# Editing a nanobody against a cupin protein

The surface this nanobody covers is mostly loops, with a few stretches of strand that offer leucine, valine and histidine side chains. Prolines and charged residues dot the loops. The target is a cupin domain-containing protein from Pseudomonadota.

Target sequence: MRVLIQAVVLMALSTYAYAADTKIERMSHKVMESFSSDKLNWQDEPILPKGAKSVLLIGDPSKPGVFIVRLKFPANYQIPAHTHPYTEVITVLKGKLGNGMGQKLDASKGEILGAGDSFVLPDQHSHYVWTTDEETIV

Starting nanobody: QVQLVESGGGLVQSGDSLRLSCTASGRDFDDFSMGWYRQAPGKRRELVADIGRYLWTNYADSVKGRFTISRDNTKDTVYLQMNSLKPEDTAVYYCNARDYYTKEDYWGKGTQVTVSS

This is the structural model for those sequences.
């Protein structure tokens, strides 16, 4: 069970690594990409418990580099403790997301994050998440 | 349309390690979540571990901490590293690919793993 990437600042990590390799003073691109939240092509996520949806916004998870995935969770949803092999940055866009560290989900020991809140999980660290009474987008 | 070929099974002793491999062909590997299932005689096929395109993983409780699933998309291959094997891990292990869009499952023919005490 995994939460890999939400609407997060992983682009900042890749952008940072990219900038370090190519130097930040390289000319910035003027091309903008934008994503309307009401036009995303949500897909069921078979790896997560039933009900989660995902959409890849940026990047290619099969290659080195940053990728960004948007996740949508129903209310009263839980993802048991899990790990992943890279740094994960999660920002809550709508709703509330519980997050706790450890090997077993215990909602009394985590914290609730609301819209605008973020957390960063280093690779190989076990954590779990849950939602409360509303649909949550991260 | 998708072909899955498992390898790496065999007979080992309790406490040993094995690494299973499954190579996919015929379709874009990134279209699938990949998984390992096992079936012991007289039992239903059960999920052992799976891994999505974003490298999210699930493990059966009985194998957590002992087994590790991974995928190498440059080789179209999913792996199952099985450490600290126990006799109850004895089963035929099947590779699975599940299409993200159609939700169809594809299965390999299986590879036998036997763990003697």
């Amino acid at each position: 069970m995994r939460v890999l990437i939400q609407a997060v600042v992983l682009m900042a990590l890749s952008t940072y690594a990219y900038a370090a390799d190519t130097k930040i003073e390289r000319m910035s691109h003027k091309v903008m990409e934008s994503f309307s939240s009401d036009k995303l092509n949500w897909q069921d996520e078979p790896i997560l418990p039933k009900g989660a949806k995902s959409v890849l916004l940026i990047g290619d998870p099969s290659k080195p580099g940053v990728f960004i995935v948007r996740l949508k969770f129903p209310a009263n949803y839980q993802i048991p403790a899990h790990t992943h092999p890279y740094t994960e940055v999660i920002t809550v866009l709508k709703g509330k997301l519980g997050n706790g560290m450890g090997q077993k989900l215990d909602a009394s020991k985590g914290e609730i994050l609301g819209a605008g809140d973020s957390f960063v999980l280093p690779d190989q660290h076990s954590h779990y998440v849950w939602t409360t009474d509303e649909e949550t987008i991260v | 349309q998708v072909q899955l070929v498992e390898s790496g099974g065999g007979l080992v002793q309790s406490g040993d390690s094995l690494r299973l491999s499954c190579t996919a062909s015929g379709r874009d590997f990134d279209d699938f979540s990949m998984g390992w299932y096992r079936q012991a005689p007289g039992k239903r096929r059960e999920l052992v571990a799976d891994i999505g395109r974003y490298l999210w993983t699930n493990y059966a409780d009985s194998v957590k901490g002992r087994f590790t699933i991974s995928r190498d998309n440059t080789k179209d291959t999913v792996y199952l590293q099985m450490n600290s094997l126990k006799p109850e891990d004895t089963a035929v292990y099947y590779c699975n690919a599940r299409d993200y869009y159609t939700k169809e499952d594809y299965w390999g023919k299986g590879t036998q793993v036997t763990v003697s005490s």

Every structure and binding outcome here is computed, and nothing is measured. Residues are numbered sequentially along each chain, without an antibody numbering scheme. Each trial edits the baseline, meaning the best nanobody so far, in its binding loops (CDR1, CDR2 and CDR3).

## 1. T57N

Does CDR2 gain from trading a threonine for asparagine? The starting design has no reliable placement on the target, so T57 has no contacts to assign. T57N is predicted to bind worse and is dropped. Its placement is also uncertain, leaving the result unexplained.

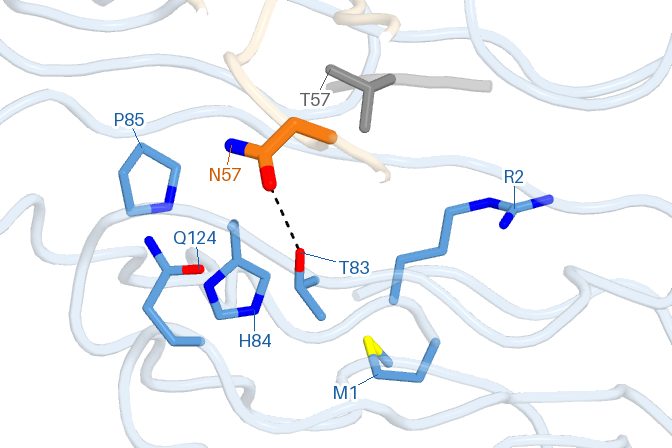
T57N near target T83, H84 and P85, with the old side chain gray, the new one orange and target residues blue. Here and below, any dashes link polar atoms that lie close in one sampled model; the discussion ignores those that don't recur across predictions.

## 2. D30L, S33A and T57Q

What about making D30L, S33A and T57Q together, again with no known contacts? This design scores above the start and becomes the baseline. It settles into a defined position, with L30 against target R26, P61 and S62. A33 grazes target I47, and Q57 skims target H82, T83 and P85. Leucine's nonpolar packing may help, but no edit is isolated.

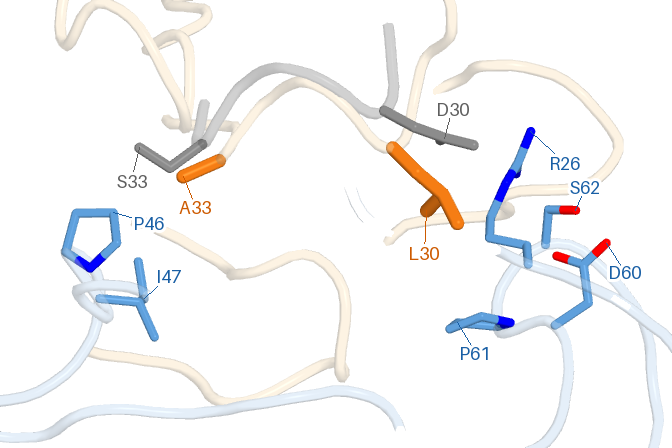
D30L and S33A with target R26, I47, P61 and S62.

## 3. I51W, G52V and W56R

Can CDR2 take I51W, G52V and W56R? I51 and G52 only brush target I47, while W56 lies against target E45, L48, L71 and H84 and hydrogen-bonds to Y86 and E88. Predicted binding is far weaker, with no dependable placement. Added bulk, the missing tryptophan ring or both could be responsible.

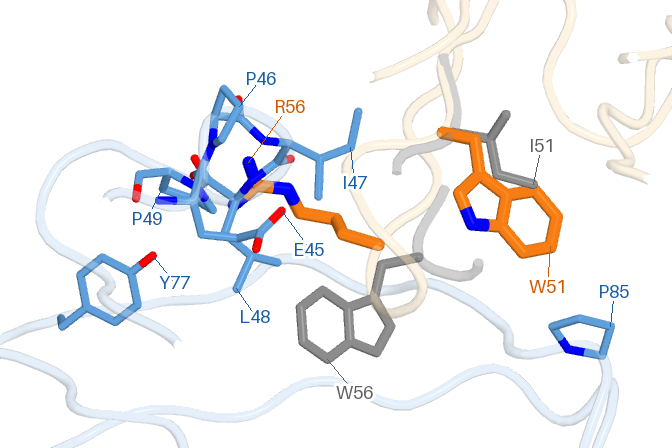
W56R and I51W laid onto the baseline pose, near target E45, I47 and L48.

## 4. Y101F

What happens when Y101F removes a hydroxyl from CDR3? Y101 rests on target D21, T22 and K23 and hydrogen-bonds to the backbone of target I24. The edit is predicted to be deleterious. Phenylalanine keeps only the T22 contact, suggesting that the hydrogen bond holds the ring in place.

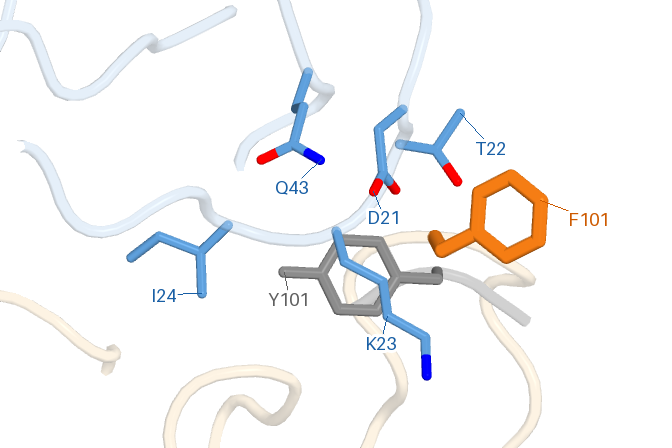
Y101F beside target D21, T22, K23 and I24.

## 5. L30Y and Y101R

How do L30Y and Y101R fare together? L30 touches target R26, P61 and S62, and Y101 covers target D21 through I24. Predicted binding is about unchanged, so the baseline stays.

Y30 touches only target P61, and R101 finds no steady partner. Other losses include the salt bridge from binder D31 to target K23, but binder K103 gains one to target D44, which may compensate.

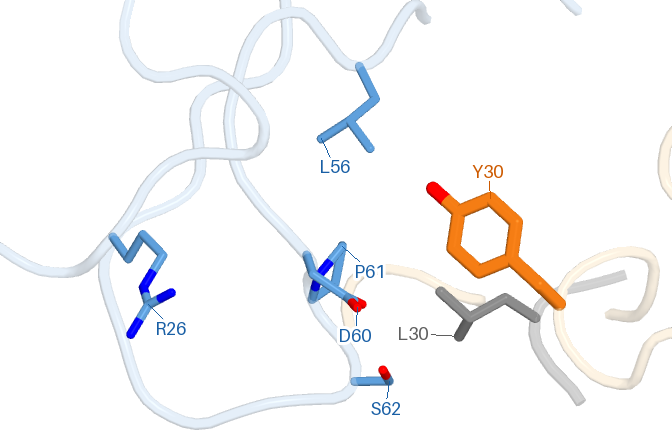
L30Y with target R26, P61 and S62.

## 6. D28E and D31E

Does length matter if charge is kept? D28E and D31E each add one carbon to a CDR1 acid. D28 forms salt bridges with target K23 and R26, and D31 with K23. The pair scores far below the baseline, and the nanobody loses its defined position. At least one bridge may depend on aspartate's shorter reach.

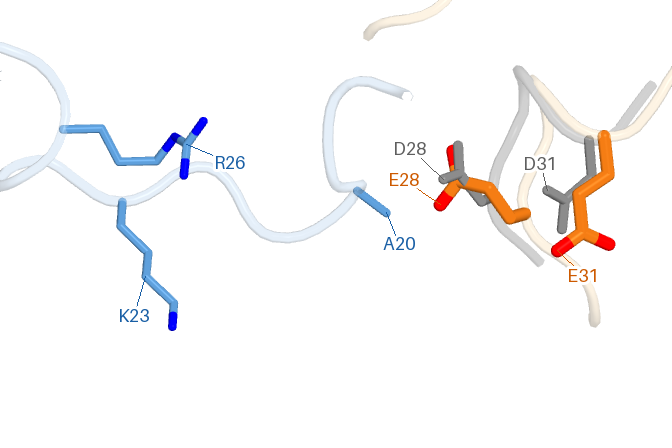
D28E and D31E near target K23 and R26.

## 7. A33L and Y54W

What do the larger side chains of A33L and Y54W do? A33 just reaches target I47. Y54 sits on target L56, P61, F67 and V69, with a backbone hydrogen bond to Y86. The variant is predicted to bind far worse and has no reliable placement. Crowding at either position is plausible.

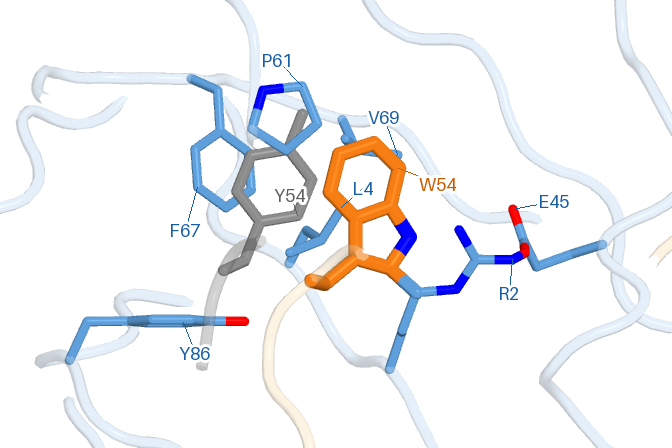
Y54W with target P61, F67, V69 and Y86.

## 8. L55G and Q57M

What if L55G removes a side chain while Q57M makes another less polar? L55 leans on target P85 and Y86, and Q57 lightly touches target H82, T83 and P85. Predicted binding is stronger, and both edits are carried forward.

M57 now packs against target H84 and P85, although G55 makes little contact and binder W56 loses its hydrogen bond to target Y86. Methionine may suit those rings better, or glycine may let the loop relax. The trial cannot separate the two.

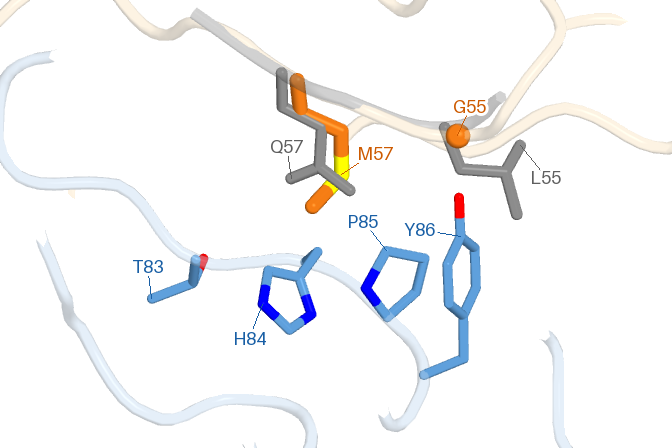
Q57M and L55G along target T83, H84, P85 and Y86.

## 9. R53Y

Can a ring stand in for arginine through R53Y? R53 lies against target I24 and hydrogen-bonds to target Q43. The edit is predicted to be strongly deleterious, and no clear binding position remains. This spot may need arginine's flexibility or its charge.

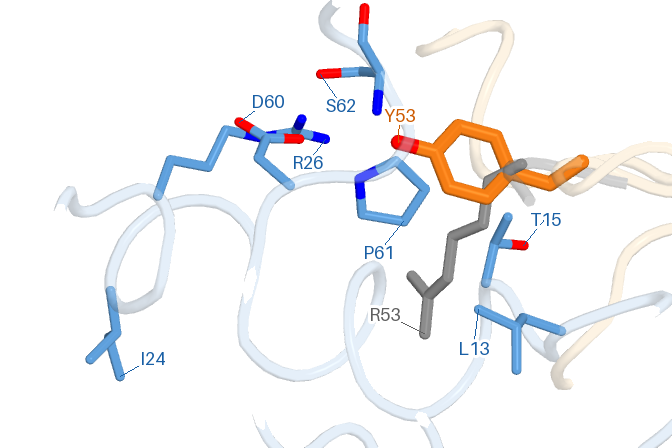
R53Y near target I24, R26 and D60.

## 10. W56M

Is methionine an alternative to tryptophan in W56M? In this baseline, W56 contacts target E45, I47, L48 and L71 and hydrogen-bonds to E88. The variant scores below the baseline.

M56 reaches target I47, L48 and H84, and binder M57 gains a backbone hydrogen bond with target T83. These apparently cannot replace a broad ring whose NH can donate a hydrogen bond to glutamate.

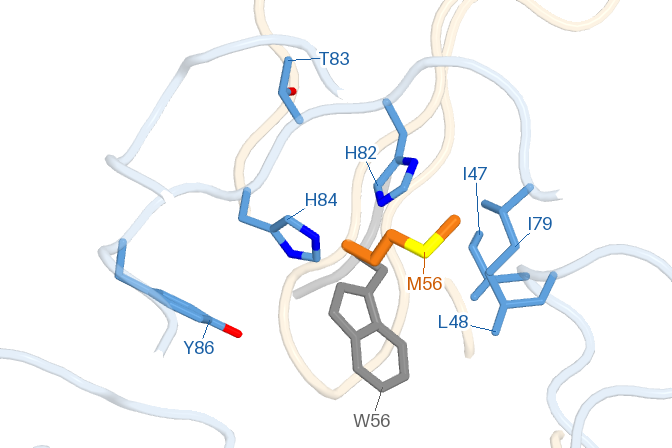
W56M among target I47, L48, H82 and H84.

## 11. L30S, M57I and Y101N

What follows from editing all three loops with L30S, M57I and Y101N? L30 meets target R26, P61 and S62, M57 meets target H84 and P85, and Y101 spans target D21 through I24. Predicted binding is much weaker.

The nanobody shifts. S30 has no lasting contact, binder I57 grazes target I47, and N101 hydrogen-bonds to target Q43. The salt bridges of binder D28 and D31 disappear, so the replaced side chains may have helped keep them aligned.

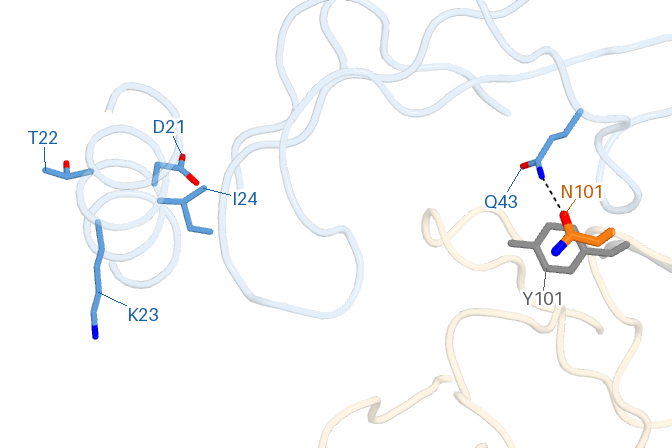
Y101N with target K23, I24 and Q43.

## 12. Y54M, G55E and W56E

How does CDR2 respond to Y54M, G55E and W56E? Y54 covers the patch around target F67, G55 brushes target P85 and Y86, and W56 packs around target L48 while bonding to E88. The design is predicted to bind much worse and cannot be placed reliably. Losing both rings and bringing acids toward target E45 and E88 are likely costs.

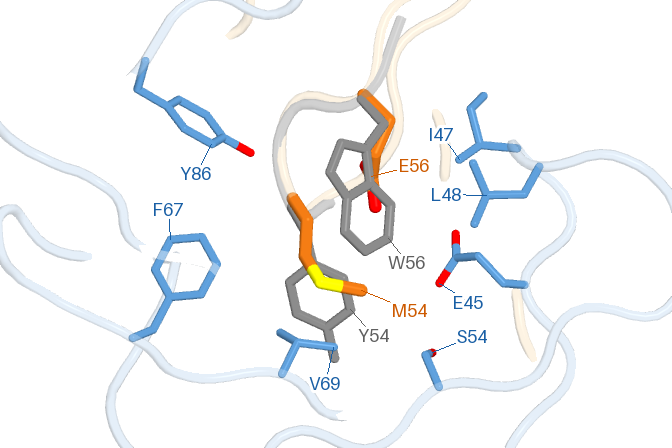
Y54M and W56E laid onto the baseline pose, near target E45, L48, F67 and V69.

## 13. D28T and D50Y

What if D28T and D50Y remove two negative charges? D28 pairs with target K23 and R26, and D50 touches target I47. The result falls far below the baseline, with no settled position. Threonine cannot form the salt bridges, and tyrosine may crowd I47. Either could explain it.

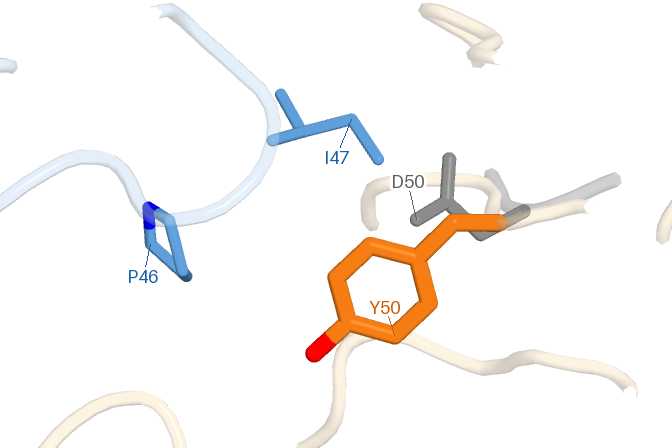
D50Y beside target P46 and I47.

## 14. N58F

Is a hydrogen bond worth trading for a ring? N58F replaces an asparagine that bonds to the backbone of target I47. The edit is predicted to be beneficial and joins the baseline.

F58 nestles against target I47, L48, I79, P80 and H82. Binder W56 also reaches target H82, and binder M57 adds packing and a backbone-to-backbone hydrogen bond with target T83. Covering this largely nonpolar patch probably outweighs the lost bond.

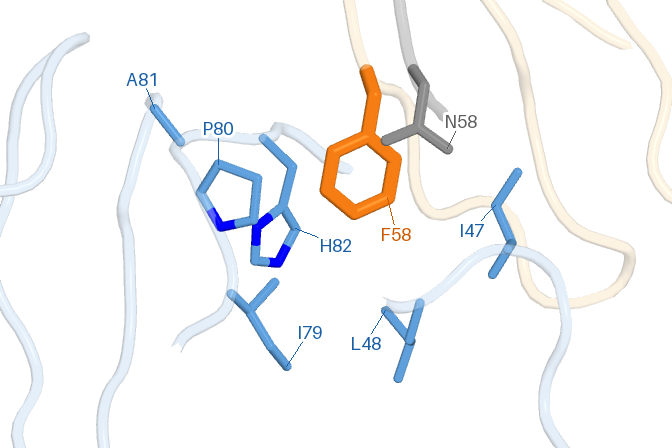
N58F with target I47, L48, I79, P80 and H82.

## 15. Y54G

What happens when Y54G removes the whole side chain? Y54 still lies on target L56, P61, F67 and V69, with a backbone hydrogen bond to Y86. Predicted binding is far weaker, and the placement becomes uncertain. As a lone edit, this points to the ring as a hydrophobic anchor, though glycine may also loosen the loop.

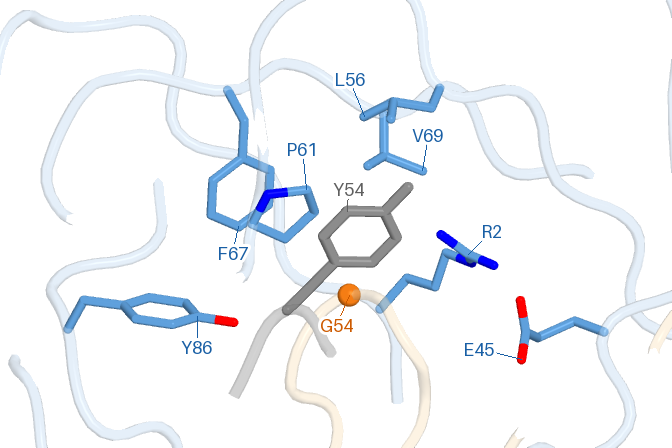
Y54G near target L56, P61, F67 and V69.

## 16. Y101R

How does Y101R behave alone? Y101 still packs along target D21 to K23 and bonds to the I24 backbone. The variant is predicted to bind worse. R101 again holds no steady contact, and binder K103 loses touch with target P46. Tyrosine's ring and hydroxyl both seem useful. The neutral result in trial 5 involves a second edit and a different baseline.

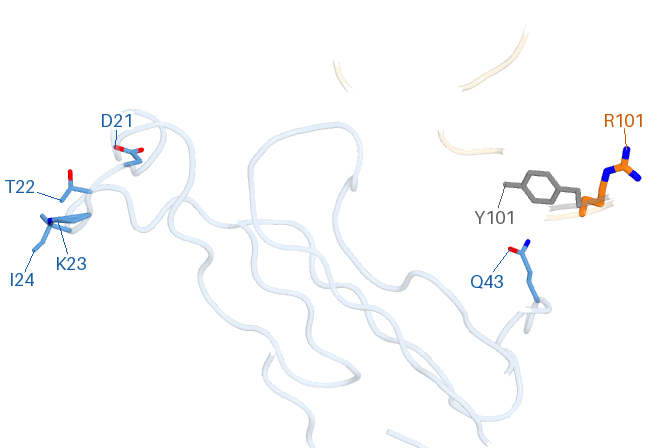
Y101R beside target D21, T22, K23 and I24.

## 17. Y100E

Does CDR3 accept an acid through Y100E? Y100 rests on target E45 and P46 and hydrogen-bonds to E45. The design scores far below the baseline. E100 keeps the P46 contact but puts its negative charge close to target E45, probably turning an attraction into a repulsion.

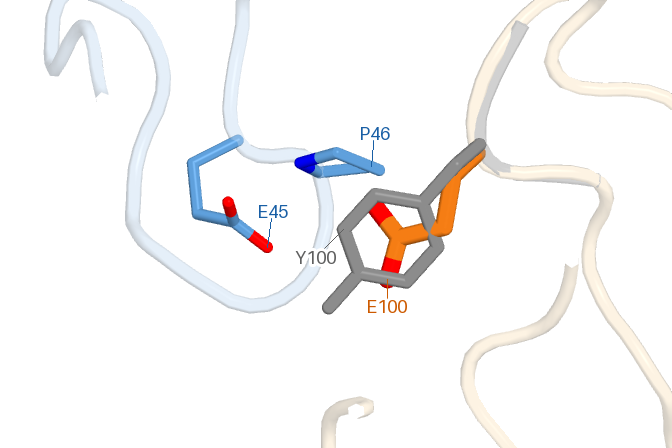
Y100E with target E45 and P46, the old binder laid onto the new pose.

## 18. L30F, R53F and Y100M

What do the nonpolar replacements L30F, R53F and Y100M bring? L30 contacts target R26, P61 and S62, R53 contacts target I24, and Y100 engages target E45 and P46. The combination is predicted to be strongly deleterious, leaving no trustworthy placement. A ring at position 53 echoes trial 9, but the other edits may contribute.

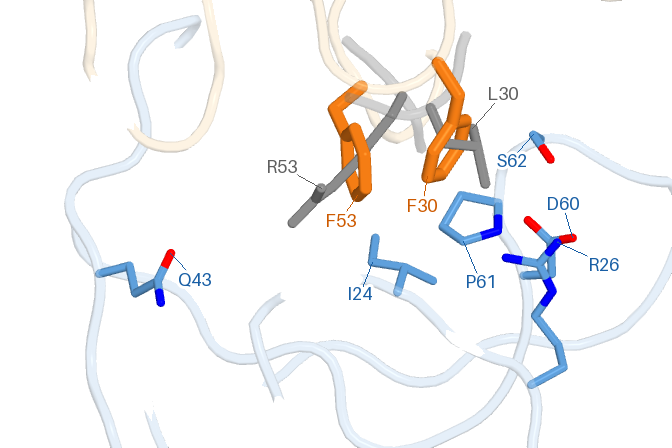
L30F and R53F near target I24, R26, P61 and S62.

## What this target wants

The best design comes from trial 14 and carries D30L, S33A, L55G, T57M (by way of glutamine) and N58F. It is predicted to bind far better than the start, with moderate confidence in the modelled interface.

Final nanobody: QVQLVESGGGLVQSGDSLRLSCTASGRDFLDFAMGWYRQAPGKRRELVADIGRYGWMFYADSVKGRFTISRDNTKDTVYLQMNSLKPEDTAVYYCNARDYYTKEDYWGKGTQVTVSS

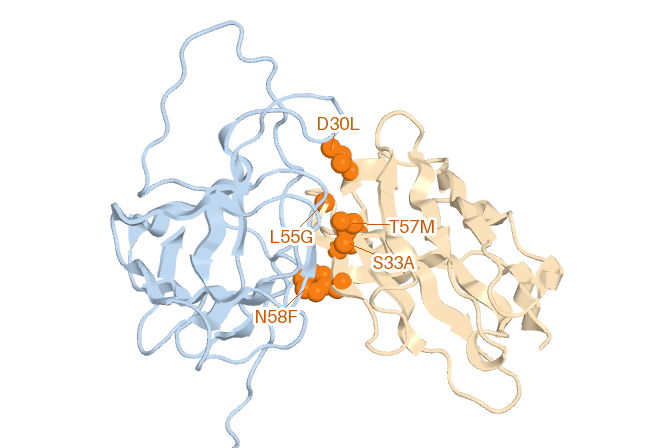
The final complex, with the target pale blue, the binder pale orange and side chains that differ from the start as orange spheres.

The predictions favor an aromatic CDR2. Y54 covers the patch around target F67, W56 combines packing with a hydrogen bond to target E88, and F58 covers target I47, L48 and I79. Beside them, arginine is preferred over a ring at position 53. Nonpolar L30 and M57 pack near target P61 and P85 respectively, although neither is tested alone.

Around this core, the predictions favor specific polar partners: aspartates at binder positions 28 and 31 for the basic patch of target K23 and R26, and tyrosines at 100 and 101 to bond with target E45 and the I24 backbone. They argue against stripping the anchoring rings, lengthening both CDR1 aspartates or placing an acid beside target E45. Extra bulk at binder positions 33 and 50 to 52 also looks unfavorable, though that evidence comes only from combined edits.